# Designing a Minibinder for a DUF3775 Protein

The surface our binder covers is a patch of helices and loops on a DUF3775 domain-containing protein from Rhodobacterales. It mixes aromatic rings with small residues and charged side chains, most of them acidic. The binder is a helical miniprotein of 63 residues.

Target sequence: MIEISPSKVARIIIRARTLDAKTGRWDTPMDDAEADSILESRPSDATEDELRSYISDLNSDEQASLVAIMWIGRETYTADDLDEAIETAKAEATAPTEDYLLGIPMLSDYLSAGLDELGYDTEELIDDHLK

Starting binder sequence: PSDAEIERAVKREAEALFRAGRLRELKRLLRRARAEFRRTERPVYARVTVFIGDLVEELRRAQ

The two are predicted to dock like this:
Amino acid sequence: MIEISPSKVARIIIRARTLDAKTGRWDTPMDDAEADSILESRPSDATEDELRSYISDLNSDEQASLVAIMWIGRETYTADDLDEAIETAKAEATAPTEDYLLGIPMLSDYLSAGLDELGYDTEELIDDHLK
Amino acid sequence: PSDAEIERAVKREAEALFRAGRLRELKRLLRRARAEFRRTERPVYARVTVFIGDLVEELRRAQ
């Protein structure tokens, strides 16, 4: 069982999506006007710092669950391996969790996929935060 | 074999597969490491599982 509220994971997903949009994902062609508008702002530094602090302030059990959810979404572990993934995250934390996770470009996608695999209604959780 | 010998051997194999671009074989190695951890409960297999998973992710992005 995850030791982080799914609501907190949804909050992290939303913030990570915002950060990805502001830092410019260059995988596909985009309207240059939209890209320029995003890049003219400097809120990405504050957004990244805020998300980093939020993850850093989670307790170690919450951080291990967050990493495990990402690993399930990334298919390093399966949902059936949840307890194993959590144990591994606790035992093998060699870098700060916030540094590890924020170095992953697909973080929000992996967290969303991981919650889905664990049986949560991720879209509903996200909608609850956006009301 | 010792934990250190296992770790060095598995990481060497993973790095060779990564450099060769052999994503399918690297994923197979990941599954083996996971199975060995489940079977033995030795922490070294948890460490190499994470290491291989990170390489799989990096290789997937490069392709």

The target's helices contribute W71, R74, E84, E87, T88, A91, E92, Y100 and Y110 to the patch, and its loops add T76, Y77, D81, T94, I104, P105 and M106.

Every statement about binding, like every structure here, comes from computation rather than measurement. Each mutant carries one mutation in the binder and is compared with the parent sequence, meaning the best design so far. We begin with a design that has no reliably predicted position on the target.

## 1. P43S

Consider P43S, in binder helix 3. Relative to the parent sequence, predicted affinity is essentially neither raised nor lowered. Serine frees the backbone from proline's ring, but neither version docks convincingly, and we keep proline.

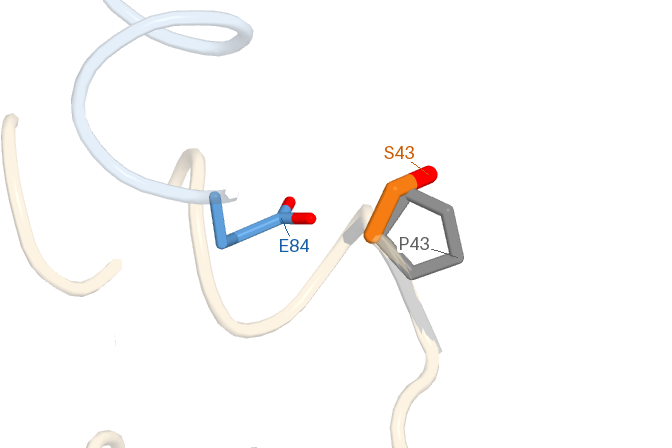
P43S near target E84, with the old binder laid onto the new pose, the old side chain gray, the new one orange and target residues blue. The close-ups each come from a single predicted structure, whose polar contacts are dashed; the text follows the consensus of the predictions, so the two can differ.

## 2. L30R

For L30R, in binder helix 2, predicted binding is lower. A charged side chain replaces a hydrophobic one, which might disturb the binder's own packing. With no dependable pose for either version, that remains a guess. Leucine stays.

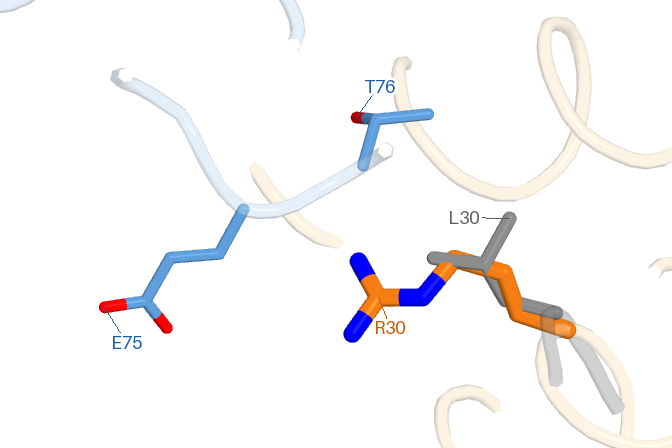
L30R, shown with target E75 and T76.

## 3. A46L

For modelled binding, A46L in binder helix 3 is harmful. Both residues suit a helix, so leucine's extra bulk is the likelier problem, although the docking is too uncertain to locate a clash. We keep alanine.

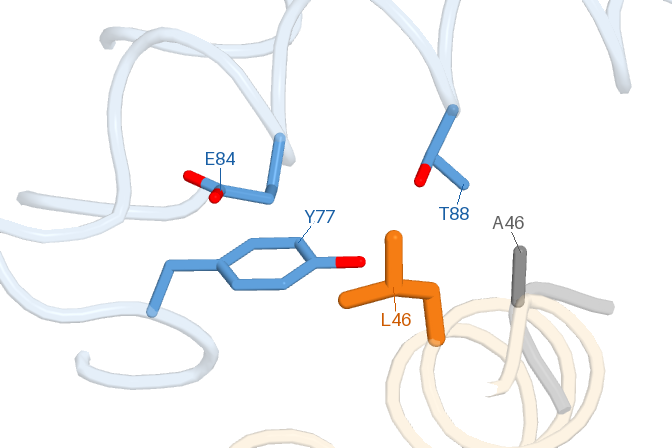
A46L, shown with target Y77, E84 and T88.

## 4. D54M

Consider D54M, also in binder helix 3. Predicted affinity is lowered. Methionine exchanges a short, negatively charged side chain for a flexible, nonpolar one. Neither binder settles on the target, so contacts cannot explain the loss. Aspartate stays.

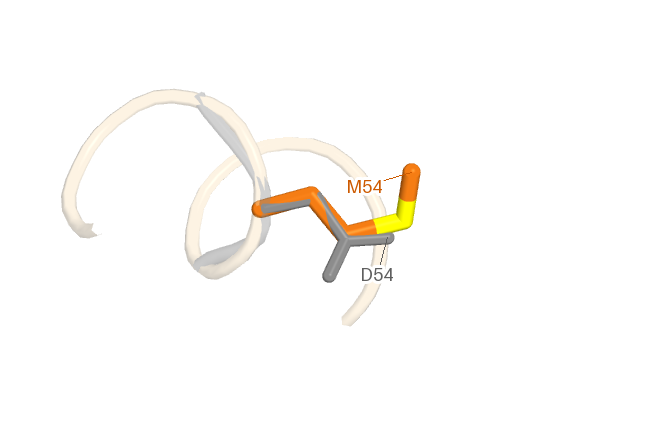
D54M, with the old binder laid onto the new pose and no target residue close enough to draw.

## 5. D54I

For D54I, computed binding is lower, and the placement is still unresolved. Isoleucine is branched where methionine is flexible, but both remove the carboxylate, which suggests that this group matters. The parent sequence is unchanged.

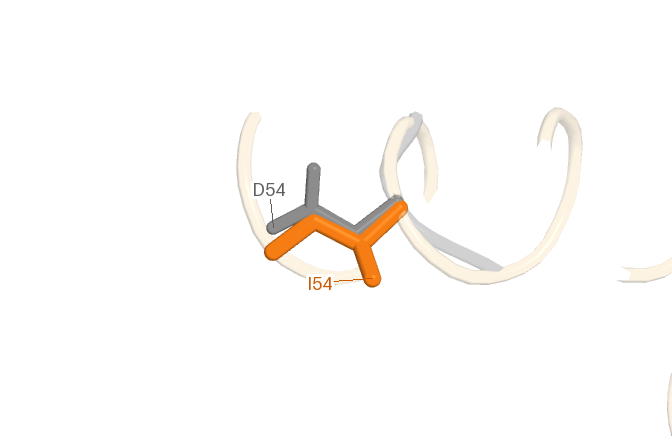
D54I, with the old binder superimposed on the new pose and no target residue within drawing range.

## 6. R47N

For predicted binding, R47N in binder helix 3 is harmful. Asparagine is shorter than arginine, uncharged and less comfortable in a helix. Without a trustworthy pose we cannot separate these effects. Arginine is retained.

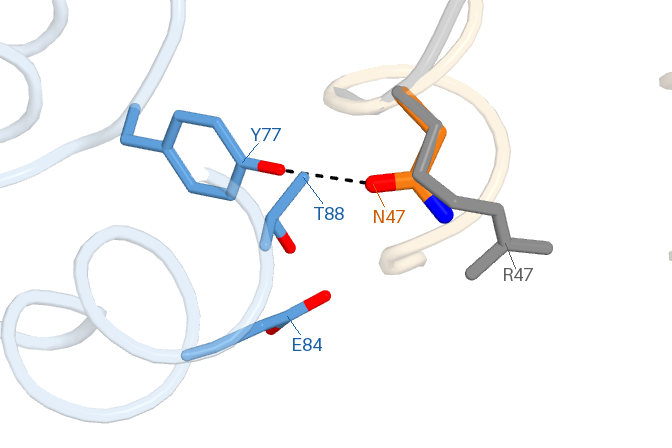
R47N with target Y77, E84 and T88, the old binder laid onto the new pose.

## 7. D54H

Consider D54H. Expected affinity is lowered relative to the parent sequence, again with no clear docking. Histidine can form hydrogen bonds, so polarity alone seems unable to substitute for the binder's aspartate, which we keep.

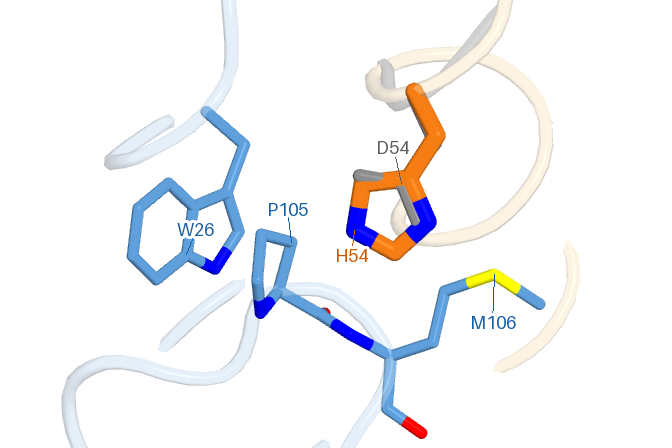
D54H with target W26, P105 and M106, the old binder overlaid on the new pose.

## 8. R38Y

For R38Y, in binder helix 2, modelled binding is lower. Giving up a positive charge is plausibly costly against an acidic surface, though neither version has reliable contacts to support the idea. The mutant is set aside.

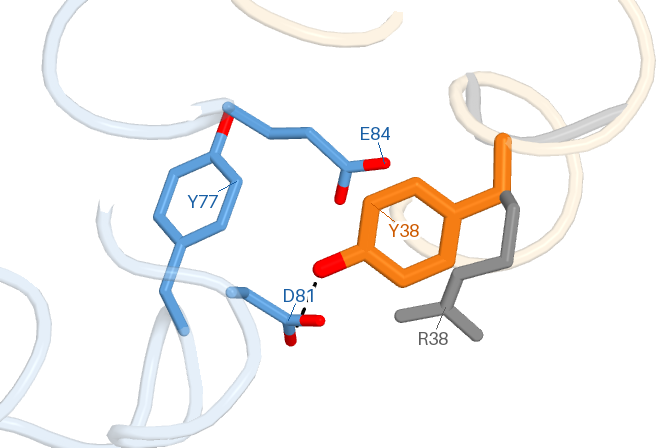
R38Y with target Y77, D81 and E84, the old binder laid onto the new pose.

## 9. A46E

For computed binding, A46E is harmful, and the binder's position remains uncertain. Glutamate and leucine differ greatly in polarity, yet both lose to alanine at this helix 3 position. Size may be the common cause. The starting design is still the parent sequence.

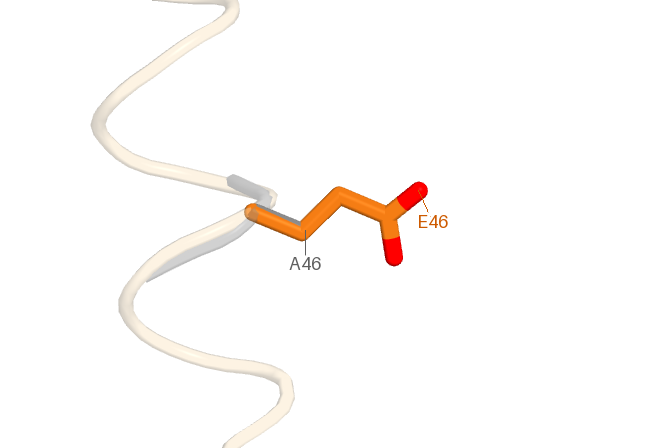
A46E, with the old binder overlaid on the new pose and no target residue near enough to show.

## 10. G53Q

Consider G53Q, in binder helix 3. Predicted affinity is greatly raised. The previously unplaced binder now takes a defined position, with its Q53 resting against target W71 and T76.

Two effects may contribute. Glycine's flexibility tends to destabilize a helix, whereas glutamine supports one. Glutamine also supplies a side chain that can lie along a tryptophan ring while its polar tip suits a neighbouring threonine. G53Q enters the parent sequence.

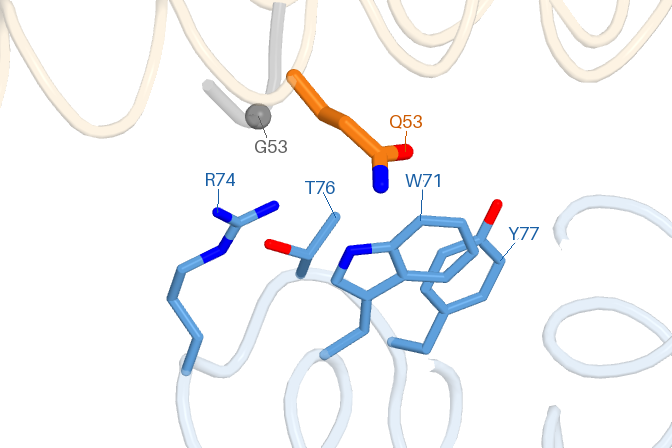
G53Q, shown with target W71, R74, T76 and Y77.

## 11. D54W

For D54W, predicted binding is much lower. In the parent sequence, binder D54 forms a salt bridge with target R74, and both hydrogen-bonds to and lies against target Y100. With tryptophan, the defined pose is lost.

We can now infer a reason that also fits methionine, isoleucine and histidine: none offers a compact negative group to pair with an arginine and a tyrosine hydroxyl. D54 stays.

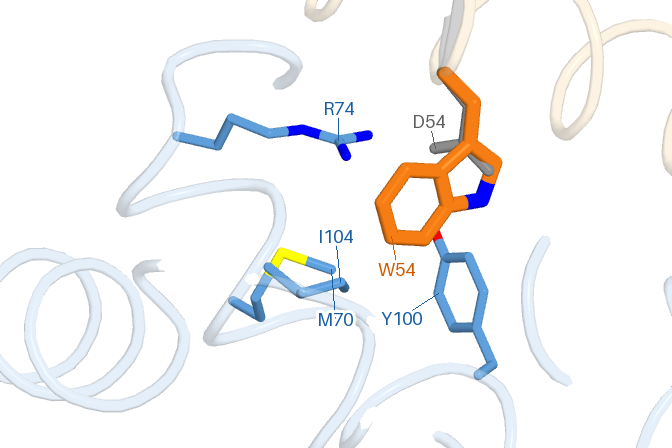
D54W with target M70, R74, Y100 and I104, the mutant laid onto the earlier design's pose.

## 12. T49M

For modelled binding, T49M in binder helix 3 is very harmful. Binder T49 only grazes target Y77 and T88, yet the mutant no longer docks reliably. Such faint contacts do not explain so large a loss; perhaps there is no room for the longer methionine. We keep threonine.

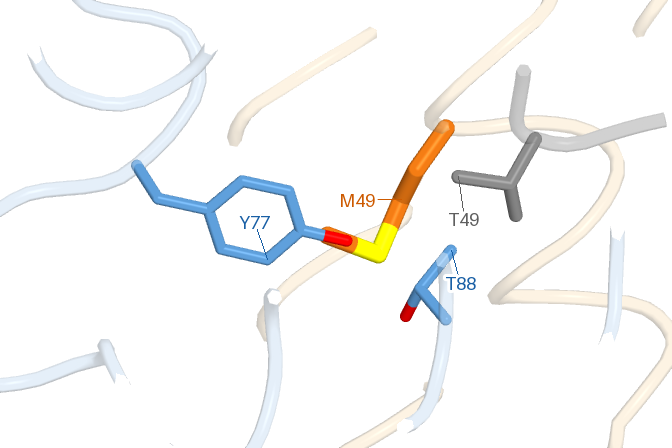
T49M, shown with target Y77 and T88.

## 13. E41K

Consider E41K, in the loop between binder helices 2 and 3. Expected affinity is greatly raised. Glutamate makes no lasting contact with the target, whereas lysine lies against target E87 and forms a salt bridge with it. Binder A46 also gains contact with target E92.

Reversing the charge probably turns repulsion into attraction and lets the nearby helix settle closer. Notice that a residue with no steady contact can still be worth changing. E41K joins G53Q in the parent sequence.

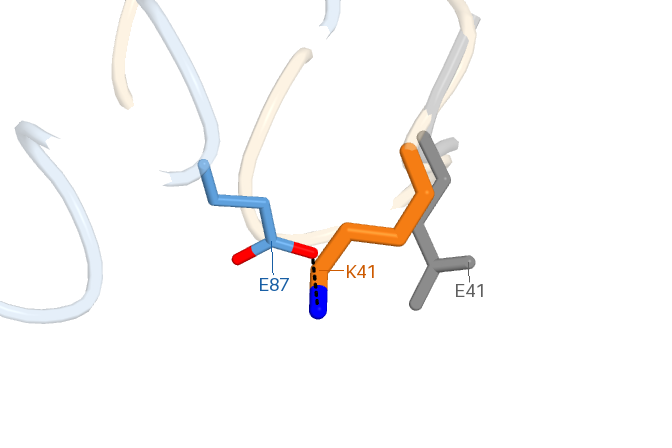
E41K, shown with target E87.

## 14. F37Y

For F37Y, in binder helix 2, computed binding is much lower. Phenylalanine sits against target E87, T88 and A91. Tyrosine keeps E87 and A91 but loses T88, and binder A46 loses its contacts with target T88 and E92.

The only addition is a hydroxyl, which needs space and is costly to bury without a partner. It may pry this close-fitting region apart. F37 stays.

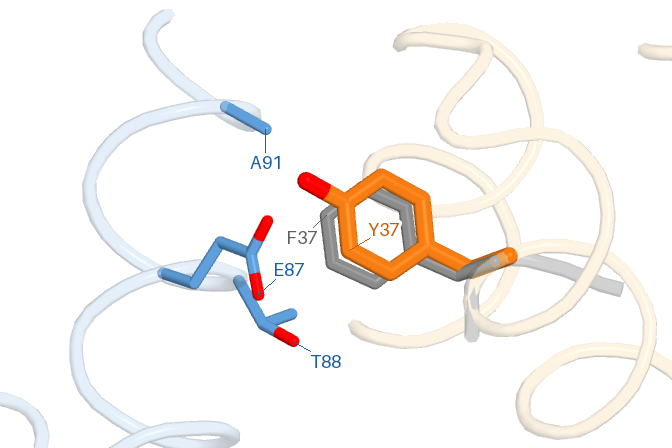
F37Y, shown with target E87, T88 and A91.

## 15. D54Y

For predicted binding, D54Y is harmful. Tyrosine holds no steady contact, so the salt bridge to target R74 goes, along with the hydrogen bond and packing at target Y100. Binder E57 also loses its hydrogen bond to target Y110.

Binder Q53 gains hydrogen bonds to target W71 and R74, but these apparently cannot make up for the missing carboxylate. The parent sequence stands.

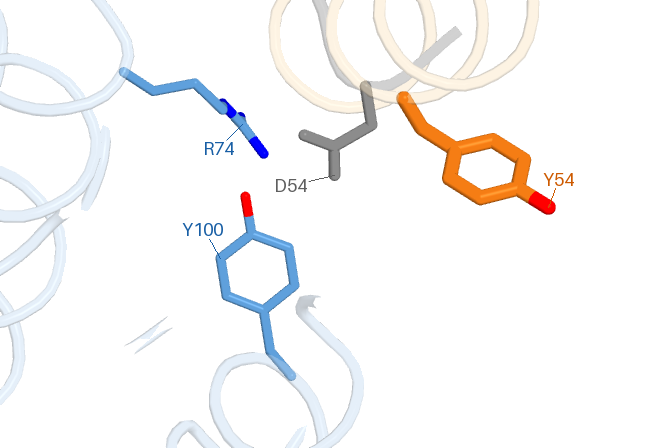
D54Y, shown with target R74 and Y100.

## 16. R38Y

Consider R38Y again, now alongside Q53 and K41. Predicted affinity is sharply lowered. In this parent sequence, binder R38 lies along target E84 and forms a salt bridge with it, while the mutant has no dependable pose. A neutral ring cannot reproduce that pairing, so lost charge is a plausible explanation in both backgrounds. We retain arginine.

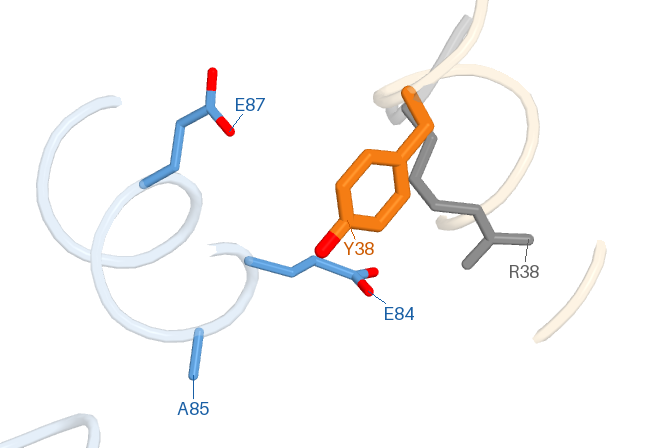
R38Y with target E84, A85 and E87, the mutant laid onto the earlier design's pose.

## 17. A46T

For A46T, modelled binding is much lower. Alanine nestles against target T88, A91 and E92, and threonine keeps only T88 and A91. The disturbance spreads: binder F37 loses target T88 and A91, and binder K41 no longer packs against target E87. Binder Q53 gains hydrogen bonds to target W71 and R74 without rescuing the mutant.

Like leucine and glutamate, threonine is larger than alanine, and it probably wedges the surfaces apart. A46 stays.

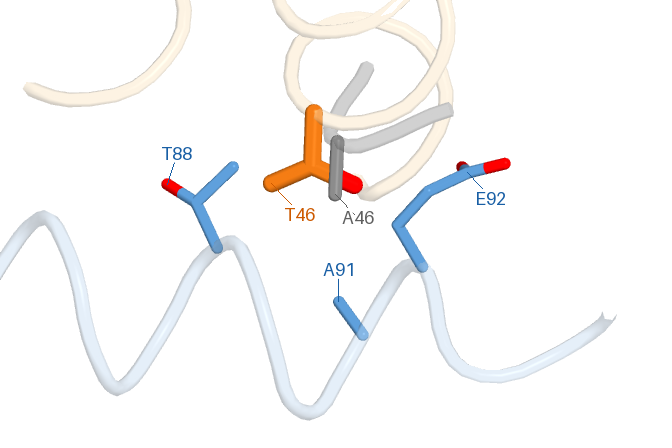
A46T, shown with target T88, A91 and E92.

## 18. E57D

For computed binding, E57D in binder helix 3 is beneficial. Glutamate touches target R74 and hydrogen-bonds to target Y110. Aspartate preserves both interactions, adds a salt bridge with R74 and packs against Y110. Binder Q53 also gains hydrogen bonds to target W71 and R74.

The charge is unchanged, so the shorter side chain probably positions it better. The same Q53 bonds appear with D54Y and A46T, so they alone do not guarantee a gain. E57D is carried forward.

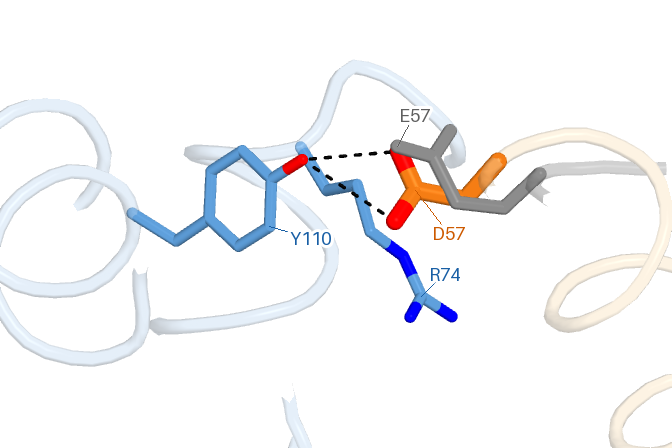
E57D, shown with target R74 and Y110.

## 19. K41R

Consider K41R, in the binder loop. Predicted affinity is neither appreciably raised nor lowered. Arginine, like lysine, lies against target E87 and forms a salt bridge with it. A long, positive side chain seems to be what counts, and the parent sequence keeps lysine.

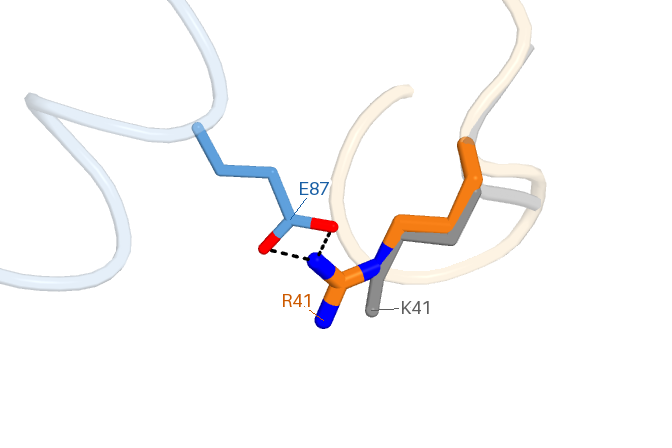
K41R, shown with target E87.

## What this target wants from a binder

The best design carries G53Q, E41K and E57D. It is predicted to bind far better than the start, with a confidently modelled interface.

Final binder sequence: PSDAEIERAVKREAEALFRAGRLRELKRLLRRARAEFRRTKRPVYARVTVFIQDLVDELRRAQ

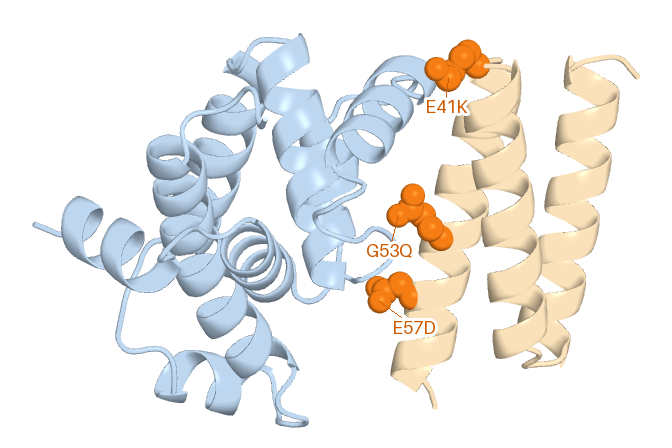
The whole final complex, with the target pale blue, the binder pale orange and the side chains that differ from the start as orange spheres.

Along binder helix 2 and the following loop, the predictions favor positive charges facing the target's acids. Binder R38 pairs with target E84, and lysine or arginine at 41 pairs with target E87. Binder R34, never varied, forms salt bridges with target D81 and E84, rests on Y77 and hydrogen-bonds to the backbone of T76.

Around target A91, they favor a close nonpolar fit, with phenylalanine at binder position 37 and alanine at 46. Farther along helix 3, they favor glutamine at 53, hydrogen-bonding to target W71, R74 and T76, and aspartates at 54 and 57, which share target R74 and reach Y100 and Y110 respectively. Untested binder residues complete the interface: R47 meets target E92, V50 sits against W71, E92 and Y100, R60 hydrogen-bonds to Y110, and R61 touches P105.

In the binder, the predictions argue against glycine at 53, an acid at 41, removing the charge at 38 or 54, enlarging A46 and adding a hydroxyl to F37. They also disfavor T49M and, in the starting background, L30R and R47N. Overall, they favor complementary charges placed at the proper reach, with small side chains where the two proteins come close.